# Editing a minibinder against AppY

The target is the HTH-type transcriptional regulator AppY from Vibrionaceae: MSAIIQCIHYTGQKSQQLRNVPFIYPSLVWVQTGVKKLQWQNDWINIDAKNWLLTAGHSQQTFINQPSHTVFSSLQLCFFTKPTAALINRSRHHAEKHITPDYSFDQDGEYLFMNLINMPKSLPRNVQECMVNALFEYLANVGRLHLLFSYQDLSWRDKLVELFRQQPGEHHSIESACQHFGLSKSTLIRRLREESTQFREVLAELRMGYALTLLQQQHYTQLDLAQLCGYQSETRFAQRFKKQFGLSLKEYQNTMSVSKGTKMA

The starting binder has 79 residues: MLTEEEKKKIKEAKKLLKEYNKKYPGKKFDYKEFKKSLDKNSTSEDILDLLIDELYELDYKGEDAAGDYDDSELDDFLS

Predicted starting complex, target first:
């Protein structure tokens, strides 16, 4: 049974300045300790323990994670299911004119978020969907749900992401994607080109997001991480990582360590 | 006449082919087999995209025993 949500815990002990971080899934980000300084238009928005960052799926964010007393910690709650169009519409009706991507939640919001974090994975899927929908109702009532979700059909880029997201580090060929969608190669390539992307670029972005997720679990050598992310060339992996995020893998991992003798996932 | 985008793709394809030949001495890229995989409606730009996609996947399967990136391309870019 496929998961309908995932929570990722991010940590840092030094300032982390990251560019173009892919958010493949609609997400709520809740900073537990420290501050996330999000680049928003021509300014910076502070995301701390009292507000959530709301991100649409298939988006990118540039930010600085700043520790408080040597600790930055945040939770990203990713949604793999979508609310009804009616609920998204209700959210738009409650929305204020000038909405920023953050929301100052109350005790009810906190309860609902934590309830999902602690949701037993053994529950029947329809029950899990009801629990997730409770948070969607809360977000609709405060005019924020539509910042996470839209009605529009997935782009071809997003359809490829959905096809590959369960196994981002495996080999994925354009032939197998075409077989899955019932398309010729030229048709798929042209549709991706119309979306200003390419098959190889979609895979690279997905794999870079996967790399960040893996790095939250433990320390990796560059070679091991490259292999897990489907790269045979650790050099190309390292170059893409730095190009994508603005810092090297070594620099990023150094922000997470306390000392040489301590290994914490 | 080649577009600027096609010129960039040709440059990238040449770079990847050079890397392939270094990793697999004595093996040449099988252009004949690649051509068999093309459908009838492929344009020059489609062929370049497919070639580059395939060359990336070949590196995925081969060992990178002595491979390195020449970063001049970068990169330039690129930025």
């Amino acid at each position: 049974m496929s998961a309908i949500i995932q929570c990722i815990h991010y940590t840092g002990q030094k300032s982390q300045q990251l560019r173009n971080v892919p958010f493949i899934y609609p997400s709520l980000v809740w900073v537990q300790t420290g501050v996330k300084k999000l680049q928003w238009q021509n300014d910076w928005i502070n995301i701390d323990a009292k507000n959530w960052l709301l991100t649409a799926g298939h988006s990118q964010q540039t930010f600085i994670n700043q520790p408080s007393h040597t600790v930055f910690s945040s939770l990203q709650l990713c949604f793999f299911t979508k609310p009804t169009a009616a609920l998204i519409n209700r959210s738009r009706h409650h929305a204020e004119k000038h909405i920023t991507p953050d929301y100052s939640f109350d005790q009810d919001g906190e309860y609902l978020f934590m309830n999902l974090i602690n949701m037993p994975k053994s529950l029947p899927r329809n029950v899990q969907e009801c629990m997730v929908n409770a948070l969607f109702e809360y977000l609709a009532n405060v005019g924020r749900l539509h910042l996470l979700f839209s009605y529009q059909d997935l782009s071809w880029r997003d359809k490829l992401v959905e096809l590959f997201r369960q196994q981002p580090g495996e080999h994925h060929s354009i032939e197998s994607a075409c077989q899955h969608f019932g398309l010729s190669k030229s048709t798929l390539i042209r549709r991706l080109r119309e979306e200003s992307t390419q098959f190889r670029e979609v895979l690279a972005e997905l794999r870079m997001g996967y790399a960040l997720t893996l790095l939250q679990q433990q320390h990796y050598t560059q070679l091991d991480l490259a292999q897990l992310c489907g790269y045979q060339s650790e050099t190309r992996f390292a170059q893409r990582f730095k190009k994508q995020f603005g810092l090297s893998l070594k620099e990023y991992q150094n922000t997470m360590s306390v000392s040489k003798g301590t290994k914490m996932a | 006449m080649l577009t600027e985008e096609e010129k960039k793709k040709i440059k990238e394809a040449k770079k990847l082919l050079k890397e392939y030949n270094k990793k697999y001495p004595g093996k040449k890229f099988d252009y004949k087999e690649f051509k068999k995989s093309l459908d009838k409606n492929s344009t020059s730009e489609d062929i370049l995209d497919l070639l580059i996609d395939e060359l990336y996947e070949l590196d995925y399967k081969g060992e990178d025993a002595a491979g390195d990136y020449d970063d001049s391309e970068l990169d330039d870019f690129l930025s």

The target site combines positively charged side chains (K185, R190, R193, R200, R236), hydrophobic ones (I174, I189, F199) and polar loop residues. The binder faces it mainly with its third helix and the loops on either side. Below, positions up to 79 belong to the binder and higher numbers to the target.

All structures, and all judgements of whether binding rises or falls, are computed rather than measured. Each variant is compared with its parent sequence, the best design up to that point.

## L50→Y and Y69→W

Is any binding penalty expected from L50→Y with Y69→W?

Prediction: Yes, a large penalty.

Binder L50, in helix 3, rests against target I174, K185 and I189, while loop residue Y69 has no lasting contact. The variant cannot be placed reliably on the target, so its contacts are unknown. Tyrosine may be too bulky or polar for the space leucine fills, though the two edits are not separated. The parent sequence stays.

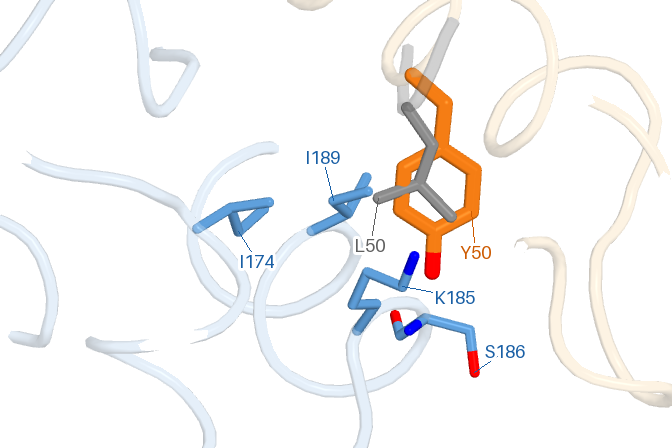
L50→Y beside target I174, K185 and I189, with the old side chain gray, the new one orange and target residues blue. Here and below, any dashes link polar atoms that lie close in one sampled model; the discussion ignores those that don't recur across predictions.

## N41→Q and E45→Q

Is the N41→Q, E45→Q variant expected to bind the target worse?

Prediction: Yes, worse.

Binder E45, in helix 3, forms a salt bridge with target R193, and loop residue N41 only grazes R190. No dependable binding arrangement emerges for the variant. Glutamine keeps glutamate's shape but drops its charge, so losing the bridge is a plausible cause. Neither edit is kept.

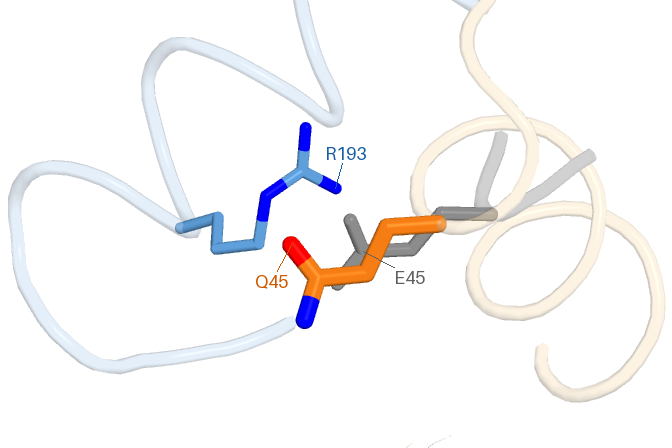
E45→Q beside target R193.

## D46→E and Y60→W

Do D46→E and Y60→W reduce the binder's modelled affinity?

Prediction: Yes, they reduce it.

Binder D46, in helix 3, bridges target R190 and R193. Loop residue Y60 brushes H171, R236 and the G230 to Q232 stretch. The variant's placement is uncertain. Glutamate's extra carbon could move the charge away from the paired arginines, or tryptophan could crowd the target loop. Both edits are dropped.

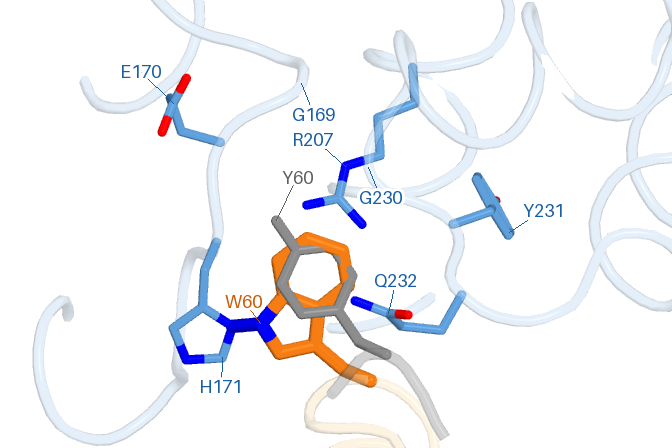
Y60→W near target H171, G230, Y231 and Q232.

## E45→Y and D71→Q

Do E45→Y and D71→Q favour predicted binding or disfavour it?

Prediction: They strongly disfavour it.

Binder D71, in helix 4, has no regular target partner. Suspicion therefore falls on position 45, where a neutral tyrosine cannot form the salt bridge to target R193, although there is no trustworthy complex to confirm this. The parent sequence is retained.

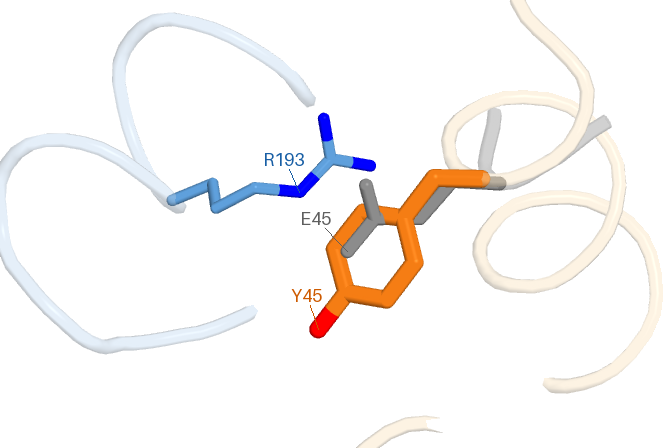
E45→Y beside target R193.

## D59→W

Does D59→W leave computed binding unchanged?

Prediction: No, binding goes down sharply.

Binder D59, in the loop after helix 3, pairs with target R236. Tryptophan replaces a small acid with a large neutral ring system, and the model finds no convincing fit. This lone edit ties the loss to position 59, with lost charge, added bulk or both as likely reasons. It is discarded.

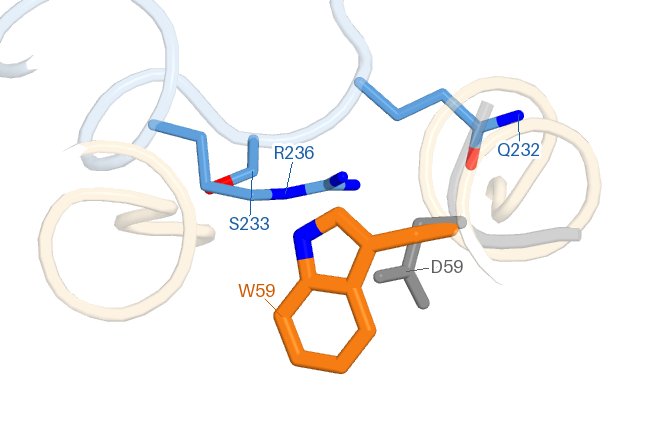
D59→W laid onto the parent's pose, near target Q232, S233 and R236.

## Y31→F, S42→A and Y60→M

Is any binding penalty expected from Y31→F, S42→A and Y60→M?

Prediction: None; they bring a bonus.

Where binder Y60 only skims the surface, M60 settles against target G230, perhaps because a flexible side chain fits there more easily than a ring. Loop residue A42 keeps serine's faint contact with target S186 and adds one with R190. Position 31, in helix 2, has no consistent contact before or after. Packing against target I189 also passes from binder D49 to D46. No edit can claim the gain alone, and all three enter the parent sequence.

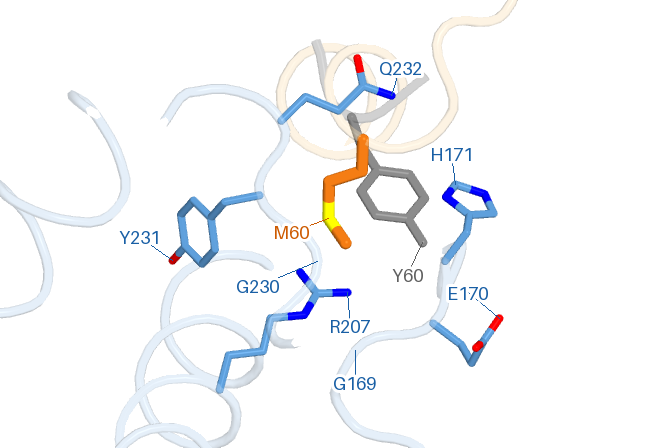
Y60→M near target H171, G230, Y231 and Q232.

## K9→Q, D39→E and K61→R

Is the K9→Q, D39→E, K61→R variant expected to bind worse?

Prediction: Yes, far worse.

Binder loop residue D39 hydrogen-bonds to target S184 and S186 and to the backbone of K185 and S186. Such a network depends on exact reach, which the longer glutamate may spoil. Meanwhile, K9→Q removes a helix 1 positive charge close to target R193, and K61→R enlarges a loop side chain lying against H171. Without a reliable model of the complex, their contributions remain unclear. None is kept.

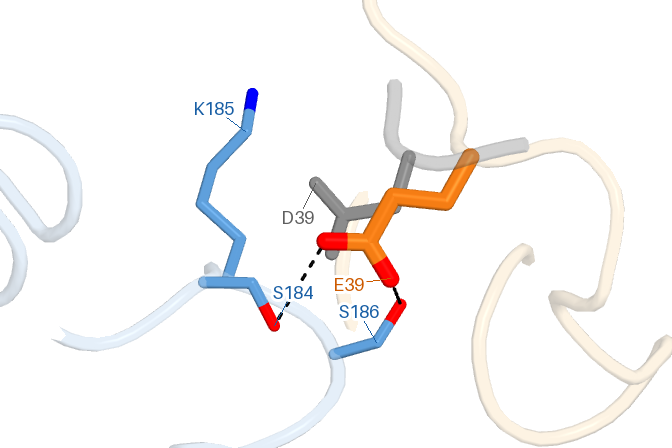
D39→E beside target S184, K185 and S186.

## K23→E and E45→F

Do K23→E and E45→F reduce the binder's modelled affinity?

Prediction: Yes, they reduce it greatly.

Binder K23, in helix 1, makes only glancing contact with target Q232 and S233. Phenylalanine at 45 removes the charge that pairs with target R193. The variant has no well-defined placement, but the result echoes the earlier variants that neutralise E45. The parent sequence stands.

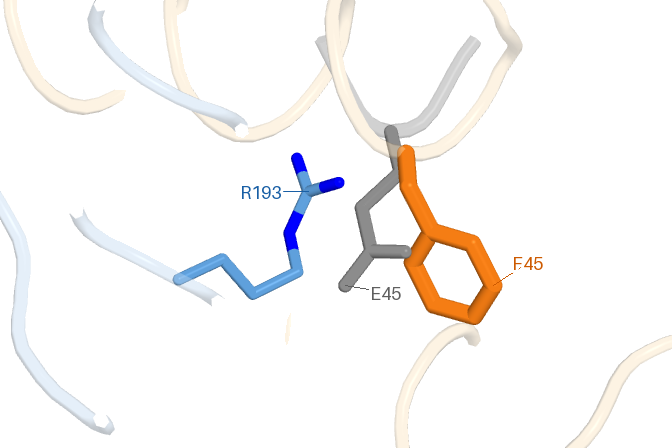
E45→F beside target R193.

## D30→N and L50→I

Do D30→N and L50→I favour predicted binding or disfavour it?

Prediction: They favour it.

Binder I50 keeps leucine's contacts with target K185 and I189 but loses I174. Its neighbours readjust: binder D39 shifts its packing from target S186 to S184, D46 shifts from I189 to S186, and D49 regains I189. D39 also loses its bond to the K185 backbone. Loop position 30 has no stable contact in either form. Isoleucine may seat the helix better, but these exchanges do not clearly explain the gain. Both edits are carried forward.

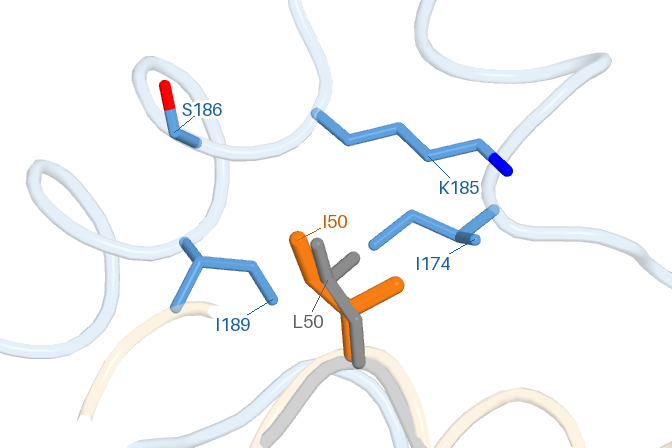
L50→I beside target I174, K185, S186 and I189.

## E57→L

Does E57→L leave computed binding unchanged?

Prediction: No, binding goes up.

Binder E57, in helix 3, hydrogen-bonds with target H171 and H172, touches L203 and forms a salt bridge with R207. L57 instead nestles against I174 and F199, and binder D53 also reaches I174. Covering this hydrophobic patch apparently outweighs the old contacts, along with the loss of D49's bridge to target R200 and D46's packing against R190. The edit joins the parent sequence.

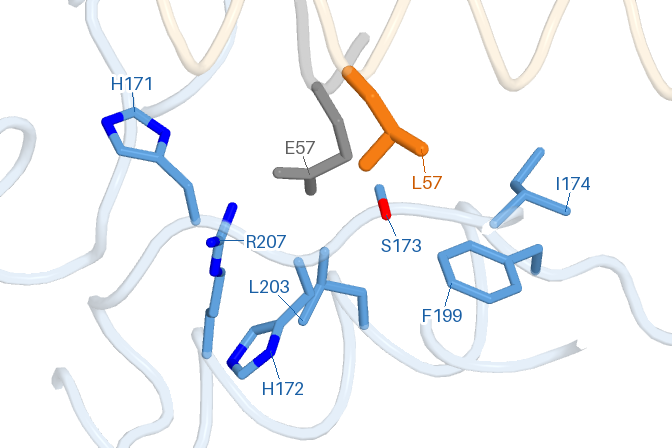
E57→L among target H171, H172, I174, F199 and R207.

## E54→L, Y56→Q and L57→I

Is any binding penalty expected from E54→L, Y56→Q and L57→I?

Prediction: Yes, a heavy penalty.

All three sit in binder helix 3. E54 pairs with target K185, Y56 lies against R200 and hydrogen-bonds to Y231, and L57 covers I174 and F199. The edits remove a charge, remove a ring and move a side-chain branch point. Any of these could matter, and the new contacts cannot be established. All are dropped.

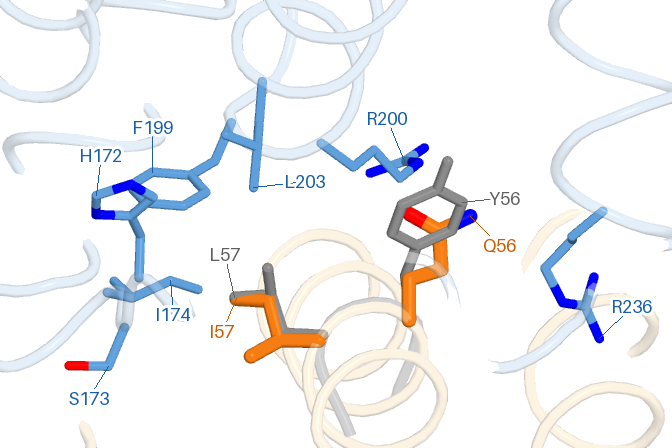
L57→I and Y56→Q laid onto the parent's pose, near target I174, F199 and R200.

## K23→E and S44→T

Is the K23→E, S44→T variant expected to bind worse?

Prediction: No, better.

Binder E23 loses lysine's light touch on target Q232, and position 44, in helix 3, has no persistent contact either way. Elsewhere, binder D59 gains packing against target Y231 and a hydrogen bond to the Q232 backbone. M60 gives up similar contacts, and N41 loses a backbone hydrogen bond to target R190.

Extra negative charge may suit this basic site, but direct contacts do not explain the gain. The result also suggests that E45→F is the main liability in its earlier pairing with K23→E. Both K23→E and S44→T are kept.

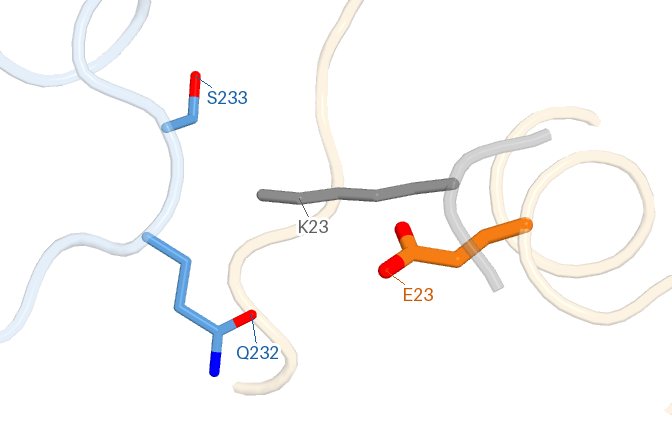
K23→E with target Q232 and S233.

## E12→G, D39→Y and E45→S

Do E12→G, D39→Y and E45→S reduce the binder's modelled affinity?

Prediction: Yes, by a wide margin.

Binder E12, in helix 1, and E45 form salt bridges with target R200 and R193 respectively, while D39 bonds to S184 and S186. The variant loses all three acids and has no credible bound position. Glycine may also loosen the helix, and tyrosine may crowd the serines. The parent sequence stays.

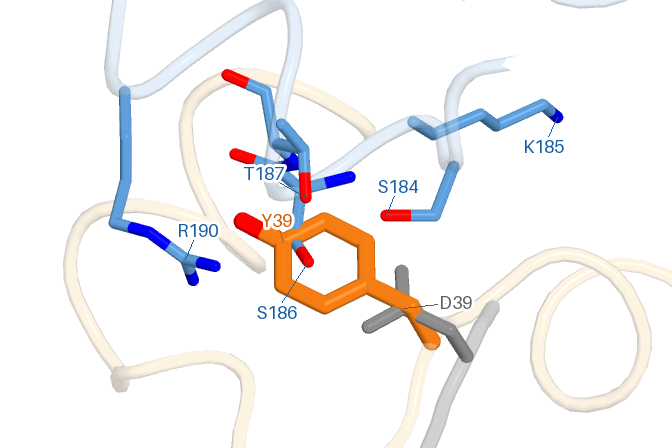
D39→Y laid onto the parent's pose, near target S184, K185 and S186.

## I10→L and E45→F

Do I10→L and E45→F favour predicted binding or disfavour it?

Prediction: They disfavour it.

Binder F45 still lies against target R193, but the salt bridge is gone, suggesting that packing alone cannot replace the charge. Position 10, in helix 1, has no sustained contact before or after, although neighbouring K9 now sits near the like-charged target R200 instead of R193. Neither edit is kept.

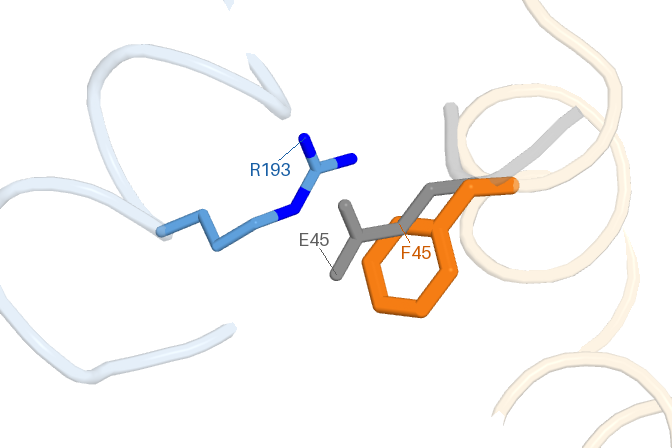
E45→F beside target R193.

## The resulting design

The best design is the K23→E, S44→T variant, which inherits D30→N, Y31→F, S42→A, L50→I, E57→L and Y60→M. It is predicted to bind far better than the starting binder, with a confidently modelled interface.

Its sequence is: MLTEEEKKKIKEAKKLLKEYNKEYPGKKFNFKEFKKSLDKNATTEDILDILIDELYLLDMKGEDAAGDYDDSELDDFLS

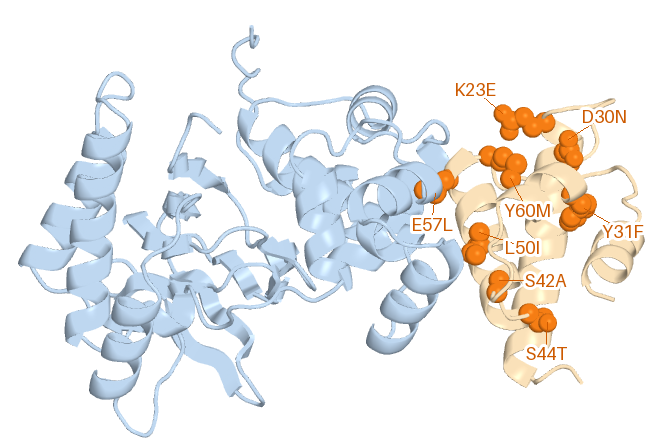
The final complex, with the target pale blue, the binder pale orange and side chains that differ from the start as orange spheres.

## What this target wants

The predictions favour acidic side chains facing the target's basic ones: binder E45 at R193, D46 at R190 and R193, and D59 at R236. Binder E12, E19, D49, D53 and E54 add further salt bridges, and the short D39 appears well suited to target S184 and S186.

Among these charges, the predictions favour medium-sized hydrophobic residues: binder L57 on target I174 and F199, and I50 on K185 and I189. A flexible methionine at 60 accompanies a gain, and Y56 supplies a ring against target R200.

They argue against neutralising E45, lengthening D39 or D46, and introducing bulkier aromatic residues at 39, 50, 59 or 60. Only E57→L and D59→W are tested alone, so the advice for other positions rests on combined edits and modelled contacts.